The target was a DNA-binding transcriptional regulator of the HxlR family.

Target sequence: MRKPVETATRVCPVEVATAVLGGAWKLTIVKHLLEKPYRYGQLCRALPLAPPRSLTRQLRELEEDGIVRREVYAEVPPKVEYSLTPLGDSLAPIVDQINAWGKSYPQ

Starting antibody Fv, numbered sequentially along each chain: VH: QVQLVQSGAEVKKPGASVKVSCKASGYNVLLYDMHWVRQAPGQGLEWMGRIELFRGRTAYAPRLQDRVTMTRDTSTSTVYMELSSLRSEDTAVYYCARSTNRIGVKLDYWGQGTTVTVSS VL: DVVMTQSPLSLPVTLGQPASISCKSSQSVVYSDDISLLNWFQQRPGQSPRRLIYEASKRDSGVPDRFSGSGSGTDFTLKISRVEAEDVGVYYCMQTFYVDPTFGQGTRLEIK

The predicted pose of the binder on its target:
């Protein structure tokens, strides 16, 4: 368990969610992965404003927190695919509500 | 407490099918994968496949993919493994095992095993 | 196609003496610099497998501290500092880096 998530469990559930999902790109990554599995390059194209190093770091944090599954297929060349875990899939109604709220945000 | 309780022993003839159940309790079953691993008499462990309980997505070992089917019933927290076109070499103890949804497959809790004997 | 090779396959040990089991993978199983996705399982006679070690070196809950795991990349070792009678059984390593987990052949630990 990442230290920020571990610490948040001693405070309150909202802080757990913030520790797991916080970051510029994590919720958007989850939103895309709710639709289908992606390879890294497909995620880069889906989030063109995310610097590659930030995208890589946030994917790893989501994986460490049990939200994202990274699967490596032993073929030539190796295929690496990102998808949601069952825990990540449980975020679907939350992501839907966050997206709806964001649409209503004053421009 | 996490518990995985499997169905009882089966004796089958070659060419038949067998369906083994694994009932999970003591945790939120929708947030985890269930794996199946078998062990022929005197042999090592062989991974057969997995099923996600939430979406029902499966992944099977390539050697078995034409004969194995995994399903789940979320209302009873039960997963099923069905192996068709049985052969004598399918005689084994079949285990269900839970995977945590952390990095990698963990197989942290195992069922008691189900003996399937295929004999003519 | 990741092959896990254990040695020895049979390991007779005198009670109270140390035991060491090697596991080699045909490909690297490193997830990150300090994490290898390598597990060790114990199967006592007539029982289901029990996880002992995960991430190459982390003991599972309730596992005695006489069990330790080490190694990274492709070469891994399970050590028992002082073998007890209850340690009789078969020990398996398993990689989980690739989507298809693979087990080693097993090492049968017996008391001389």
């Amino acid at each position: 368990m990442r230290k920020p998530v571990e610490t948040a469990t001693r405070v309150c559930p909202v802080e757990v969610a913030t520790a797991v999902l916080g970051g510029a790109w994590k919720l958007t990554i989850v939103k895309h992965l709710l639709e289908k599995p992606y390879r890294y390059g497909q995620l880069c194209r889906a989030l063109p404003l995310a610097p590659p190093r930030s995208l890589t770091r946030q994917l790893r944090e989501l994986e460490e927190d049990g939200i994202v599954r990274r699967e490596v297929y032993a073929e030539v060349p190796p295929k690496v695919e990102y998808s949601l875990t069952p825990l990540g899939d449980s975020l679907a109604p939350i992501v839907d509500q966050i997206n709806a709220w964001g649409k209503s945000y004053p421009q | 407490q996490v518990q995985l309780v499997q169905s009882g022993a089966e004796v089958k003839k070659p060419g038949a099918s067998v369906k083994v159940s694994c009932k999970a309790s003591g945790y939120n079953v929708l947030l985890y994968d269930m794996h199946w691993v078998r062990q022929a008499p005197g042999q090592g462990l062989e991974w057969m496949g997995r099923i996600e309980l939430f979406r029902g997505r499966t992944a099977y070992a390539p050697r078995l993919q034409d004969r194995v089917t995994m399903t789940r019933d979320t209302s009873t927290s039960t997963v099923y493994m069905e192996l068709s076109s049985l052969r004598s070499e399918d005689t084994a103890v079949y285990y269900c095992a839970r995977s945590t949804n952390r990095i990698g497959v963990k197989l942290d809790y195992w069922g008691q095993g189900t003996t399937v004997t295929v004999s003519s | 196609d990741v092959v896990m090779t254990q040695s020895p396959l049979s390991l007779p040990v005198t009670l109270g003496q140390p035991a060491s089991i090697s596991c080699k993978s045909s490909q690297s199983v490193v997830y990150s610099d300090d994490i290898s996705l390598l597990n060790w399982f114990q199967q006592r006679p007539g029982q289901s497998p029990r996880r002992l070690i995960y991430e190459a070196s982390k003991r599972d809950s309730g596992v005695p501290d006489r069990f330790s795991g080490s190694g990274s990349g492709t070469d891994f070792t399970l050590k028992i500092s002082r073998v007890e009678a209850e340690d009789v059984g078969v020990y398996y390593c398993m990689q989980t880096f690739y989507v298809d987990p693979t087990f080693g052949q097993g090492t049968r630990l017996e008391i001389k």

All structures and binding outcomes below are computed predictions, with no measurements behind them.

## Trial 1

Once light Tyr98 was changed to Asp, the predicted interaction weakened greatly relative to the starting design, the initial reference. This CDR-L3 tyrosine had rested against target Val72 and Ala74, whereas the variant could not be placed reliably. A short, charged side chain probably suited that nonpolar patch poorly.

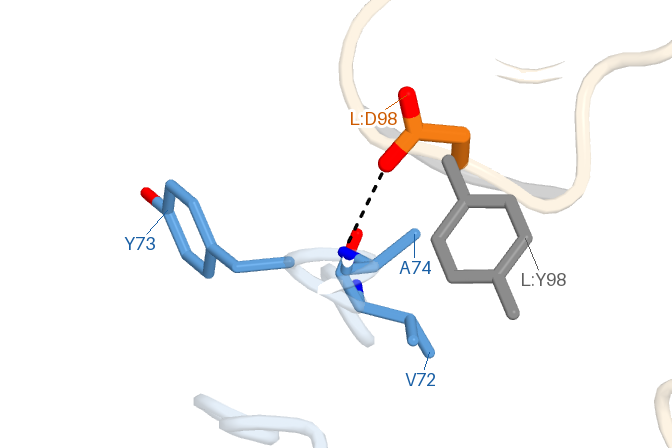
Light Tyr98 to Asp, with the old side chain gray, the new one orange, and target Val72, Tyr73 and Ala74 blue. These views use one predicted model apiece and draw its polar contacts as dashes; the description keeps to bonds found in a majority of the models.

## Trial 2

Predicted affinity following heavy Glu52 to Arg turned out lower. The CDR-H2 glutamate had formed a salt bridge with target Arg69, and the variant had no dependable binding arrangement. Reversing the charge plausibly replaced attraction with repulsion.

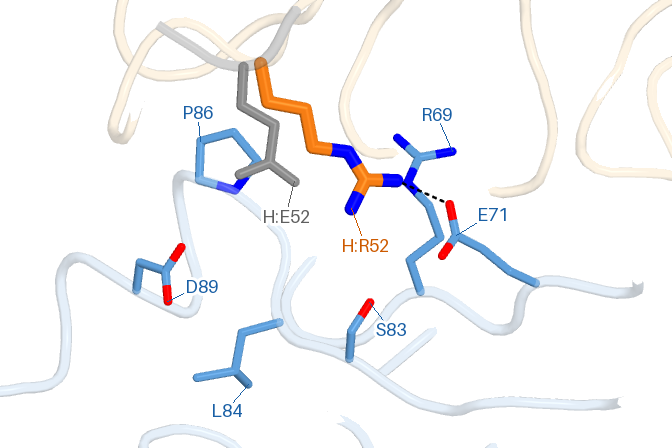
Heavy Glu52 to Arg, with target Arg69, Pro86 and Asp89.

## Trial 3

Here heavy Ile103 to Leu raised predicted binding. Both side chains lay against Glu63 and Glu64 on a target helix, so the contacts did not explain the gain, although leucine's different branching may have fitted this CDR-H3 site better. The variant became the reference.

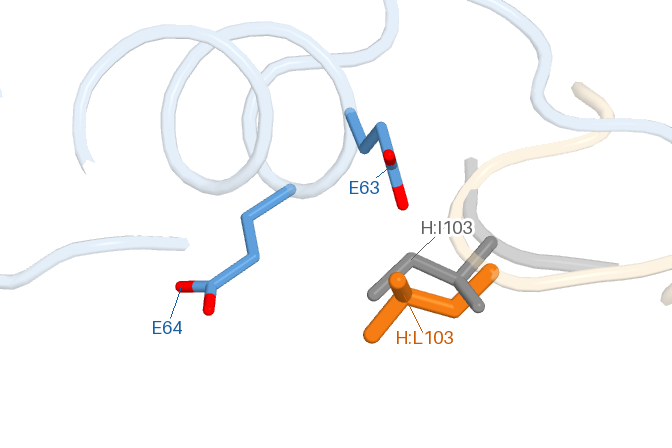
Heavy Ile103 to Leu, beside target Glu63 and Glu64.

## Trial 4

Once heavy Asp33 to Trp and heavy Arg102 to Tyr were introduced, the modelled interaction remained about as strong. In CDR-H1, Trp33 exchanged a salt bridge with target Arg69 for packing against target Pro86, while CDR-H3 position 102 moved from target Gly66 to Met1.

Heavy Glu52 also lost its bridge to target Arg69, and heavy Leu103 left the helix. New contacts, from heavy Phe54 to target Ser90 and heavy Arg55 to the target Leu34 backbone, may have compensated. Neither change was kept.

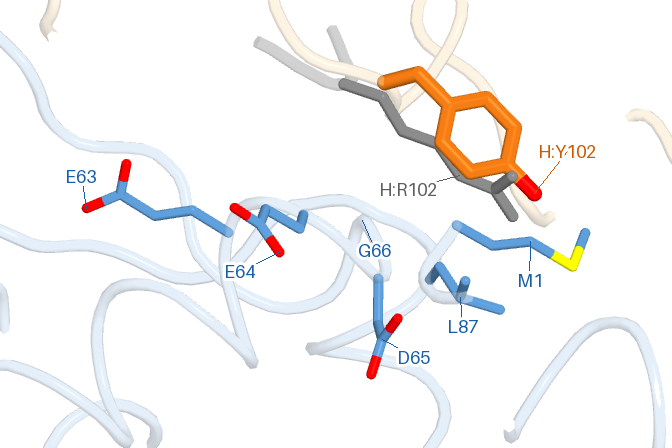
Heavy Arg102 to Tyr, with target Met1, Gly66 and nearby residues.

## Trial 5

Computed affinity following heavy Arg55 to Thr and light Tyr31 to Thr turned out far lower. The CDR-H2 arginine had formed a salt bridge with target Asp89, and the CDR-L1 tyrosine had hydrogen-bonded to target Glu63 and touched target Arg70. No reliable complex emerged. Threonine was perhaps too short to preserve these contacts, but neither change could be blamed individually.

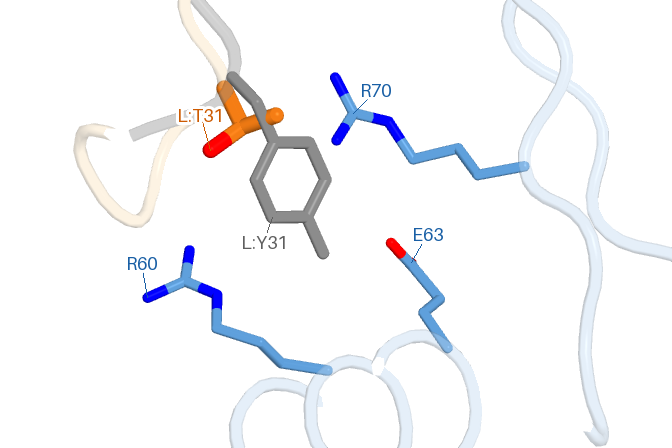
Light Tyr31 to Thr, overlaid on the earlier design's pose, with target Arg60, Glu63 and Arg70.

## Trial 6

Together, heavy Asp33 to Glu and heavy Arg57 to Lys raised predicted binding. Glu33 retained the salt bridge with target Arg69, while Lys57 in CDR-H2 retained the bridge with target Asp89 and added a hydrogen bond to the target Leu84 backbone.

Heavy Phe54 gained contact with target Ser90, and heavy Asn101 with target Gly66 and Leu87, although heavy Leu103 lost target Glu63. Preserving charge while adjusting side-chain shape may have improved the fit. Both changes were carried forward, their separate contributions unresolved.

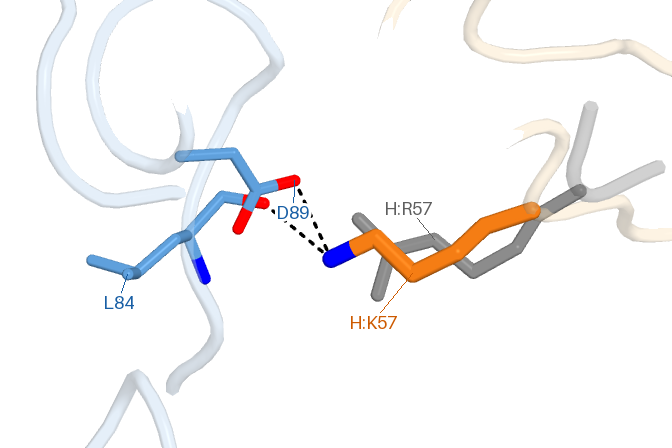
Heavy Arg57 to Lys, beside target Leu84 and Asp89.

## Trial 7

Once light Tyr98 was changed to Ser, the predicted interaction weakened. Serine only grazed target Val72 and no longer reached Ala74. Since a small neutral residue was also unfavorable, the earlier loss with aspartate probably reflected the missing ring as well as any charge penalty.

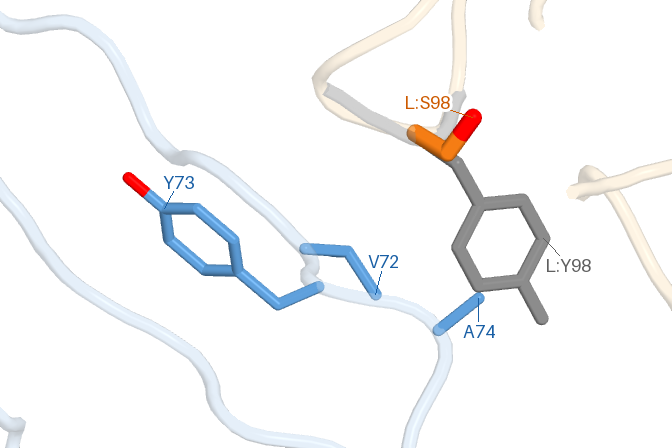
Light Tyr98 to Ser, with target Val72, Tyr73 and Ala74.

## Trial 8

Predicted affinity following heavy Glu52 to Asp turned out higher. Aspartate kept the salt bridge with target Arg69 and the contact with Pro86, but no longer lay close to the target's negatively charged Asp89. The shorter acid may have preserved attraction with less repulsion. This variant became the reference.

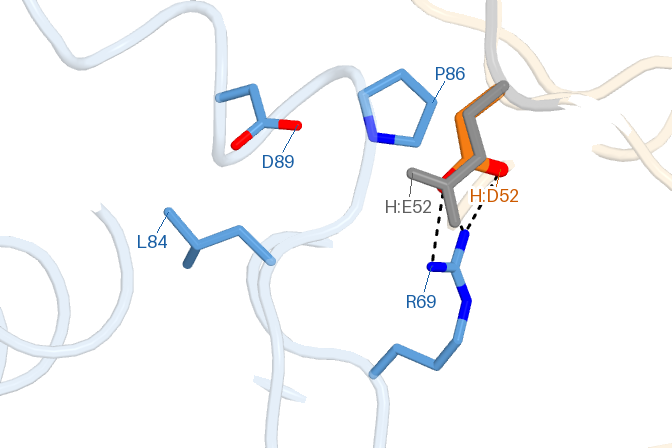
Heavy Glu52 to Asp, with target Arg69, Leu84, Pro86 and Asp89.

## Trial 9

Here light Tyr31 to Arg kept predicted binding roughly steady. A salt bridge with target Glu63 replaced the tyrosine's hydrogen bond to it and its packing against target Arg60, Glu63 and Arg70. Light Asp33 met target Arg60 but approached the like-charged Glu64, and heavy Asn101 lost its packing. Gains and losses apparently balanced, and tyrosine was retained.

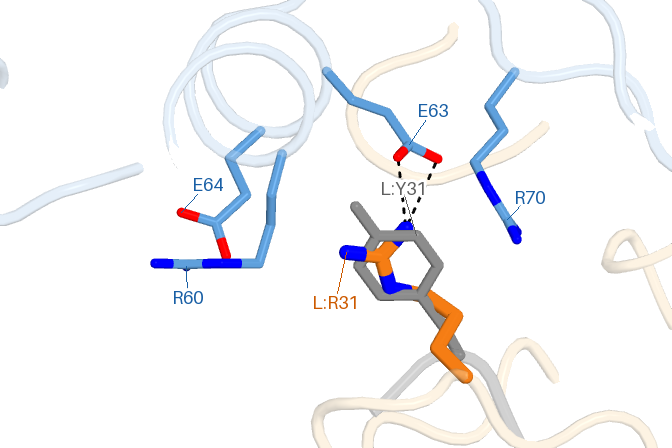
Light Tyr31 to Arg, with target Arg60, Glu63, Glu64 and Arg70.

## Trial 10

Once light Tyr31 was changed to Asp, the modelled interaction weakened. Both the new aspartate and light Asp33 formed salt bridges with target Arg60, but the tyrosine's contacts with target Glu63 and Arg70 disappeared, and light Asp33 approached target Glu64. Losing the ring while adding negative charge beside an acidic patch probably outweighed the new bridges.

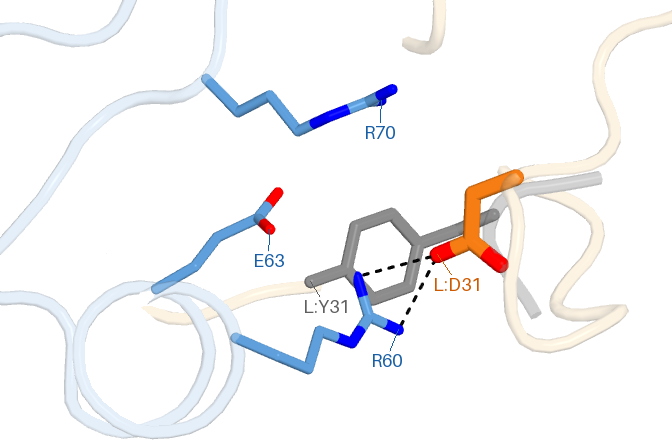
Light Tyr31 to Asp, with target Arg60, Glu63 and Arg70.

## Trial 11

Computed affinity following heavy Phe54 to Asn turned out essentially unchanged. The CDR-H2 ring had covered target Pro86, Asp89 and Ser90, whereas asparagine merely brushed Asp89. Other losses included the bridge from heavy Asp52 to target Arg69, while heavy Leu103 gained a backbone hydrogen bond with target Glu63. The contacts did not readily explain this tolerance. Phenylalanine was retained.

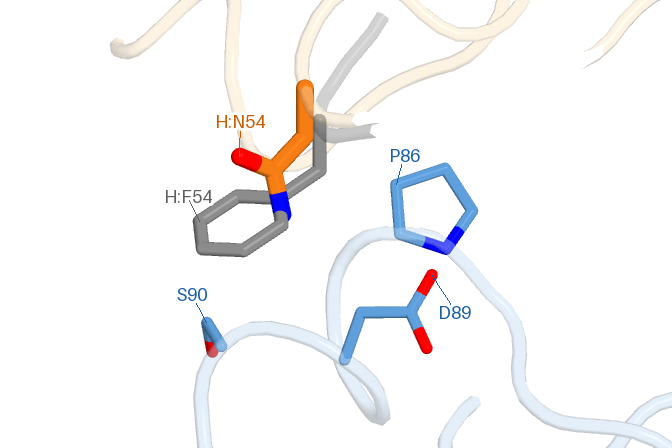
Heavy Phe54 to Asn, beside target Pro86, Asp89 and Ser90.

## Trial 12

Here light Phe97 to Tyr held predicted binding about level. Either CDR-L3 ring rested against target Val72, suggesting that the added hydroxyl contributed little. The reference stood.

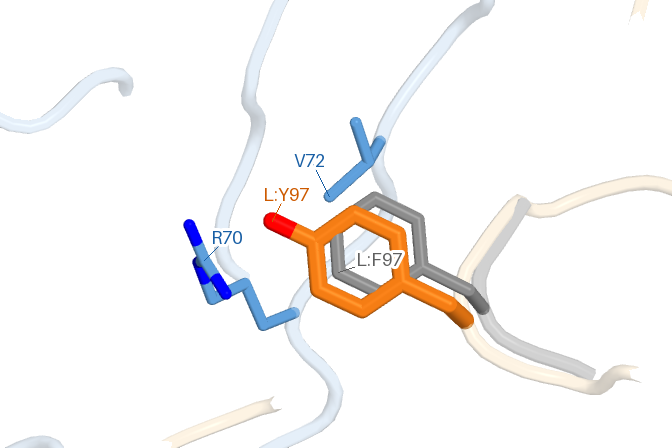
Light Phe97 to Tyr, with target Arg70 and Val72.

## Trial 13

Once light Asp100 was changed to Pro, the predicted interaction strengthened. Neither residue made a persistent target contact, so direct contacts offered no explanation. Proline may have stiffened CDR-L3 in a shape suited to binding. Heavy Asp52 also lay near target Asp89 in this variant, which cast some doubt on reduced repulsion as the explanation for trial 8. Proline was carried forward.

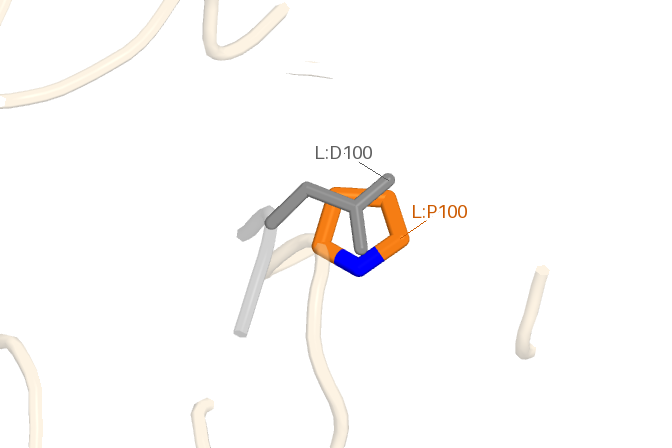
Light Asp100 to Pro, with no target residue near enough to be drawn.

## Trial 14

Predicted affinity following light Val99 to Ala turned out much the same. Alanine lost contact with target Glu71 but still touched Tyr73 and kept the backbone hydrogen bond with Val72 on the same target strand. This CDR-L3 position probably acted largely through its main chain. Valine was retained.

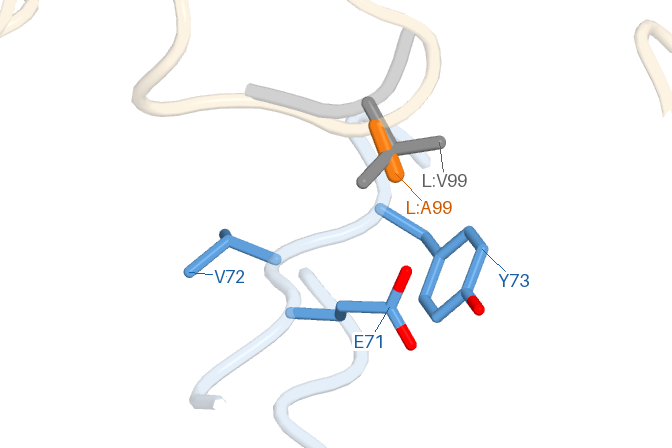
Light Val99 to Ala, beside target Glu71, Val72 and Tyr73.

## Trial 15

Here light Ser32 to Thr kept modelled binding roughly steady. Threonine made fuller contact with target Arg60 than the CDR-L1 serine had, but the extra methyl group apparently added too little to matter. The change was not adopted.

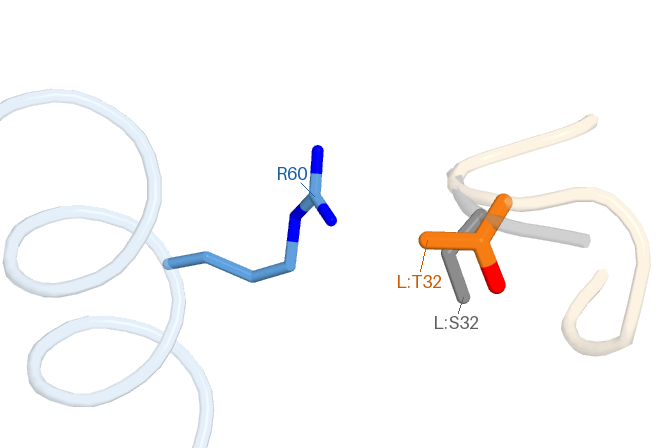
Light Ser32 to Thr, beside target Arg60.

## Trial 16

Once heavy Lys57 was changed to Thr, the predicted interaction persisted almost unaltered. The salt bridge with target Asp89 and the hydrogen bond to the target Leu84 backbone vanished, but so did a close approach to the positively charged target Arg69. Relief of that repulsion may have offset the losses. Lysine was retained.

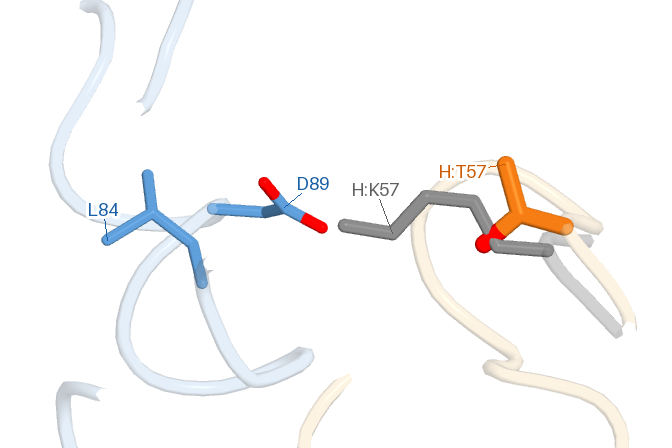
Heavy Lys57 to Thr, with target Leu84 and Asp89.

## Trial 17

Computed affinity following light Val99 to Ser turned out about the same. Like alanine, serine lost target Glu71 but preserved the Tyr73 contact and the backbone hydrogen bond with Val72, again suggesting a main-chain role. The reference stood.

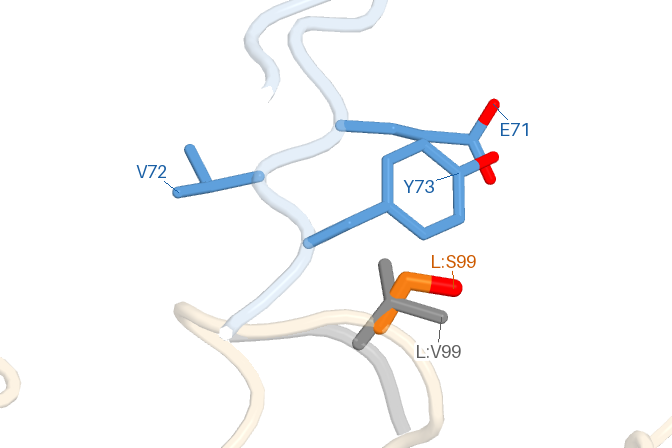
Light Val99 to Ser, beside target Glu71, Val72 and Tyr73.

## Trial 18

Here heavy Asn101 to Thr left predicted binding about level. The CDR-H3 asparagine had touched target Thr85. Threonine also reached target Gly66, Pro86 and Leu87 and hydrogen-bonded to the Gly66 backbone. Why these additions brought no gain was unclear, and the change was not kept.

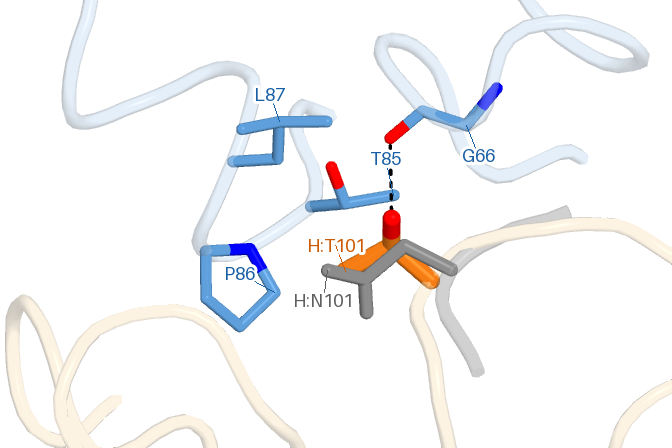
Heavy Asn101 to Thr, with target Gly66, Thr85, Pro86 and Leu87.

## Final design and target preferences

The highest-ranked design combined heavy Asp33 to Glu, Glu52 to Asp, Arg57 to Lys and Ile103 to Leu with light Asp100 to Pro. Its predicted binding was far better than that of the starting design.

Final sequence: VH: QVQLVQSGAEVKKPGASVKVSCKASGYNVLLYEMHWVRQAPGQGLEWMGRIDLFRGKTAYAPRLQDRVTMTRDTSTSTVYMELSSLRSEDTAVYYCARSTNRLGVKLDYWGQGTTVTVSS VL: DVVMTQSPLSLPVTLGQPASISCKSSQSVVYSDDISLLNWFQQRPGQSPRRLIYEASKRDSGVPDRFSGSGSGTDFTLKISRVEAEDVGVYYCMQTFYVPPTFGQGTRLEIK

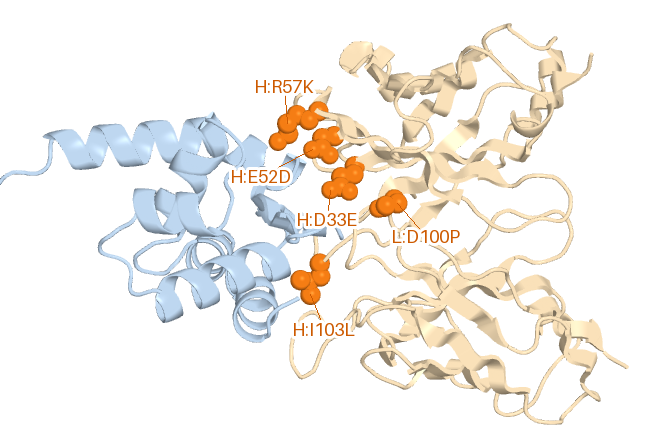
The whole final complex, with the target pale blue, the binder pale orange and side chains differing from the start as orange spheres.

The predictions favored a heavy chain that complemented the target's charges: Glu33 and Asp52 faced target Arg69, Arg50 (never varied) faced target Glu71, and Arg55 and Lys57 faced target Asp89. Leucine was preferred to isoleucine at heavy 103, against target Glu63 and Glu64.

On the light chain, they favored an aromatic ring at 98 over target Val72 and Ala74, proline at 100, and tyrosine or arginine at 31 to donate a hydrogen bond to target Glu63. Light 99 paired with the target Val72 backbone whichever side chain was tried. Light 32 and 97 and heavy 54, 57 and 101 also tolerated substitution.

The predictions disfavored a positive charge at heavy 52, an acid at light 31, small polar residues at light 98, and shortening heavy Arg55 and light Tyr31 together.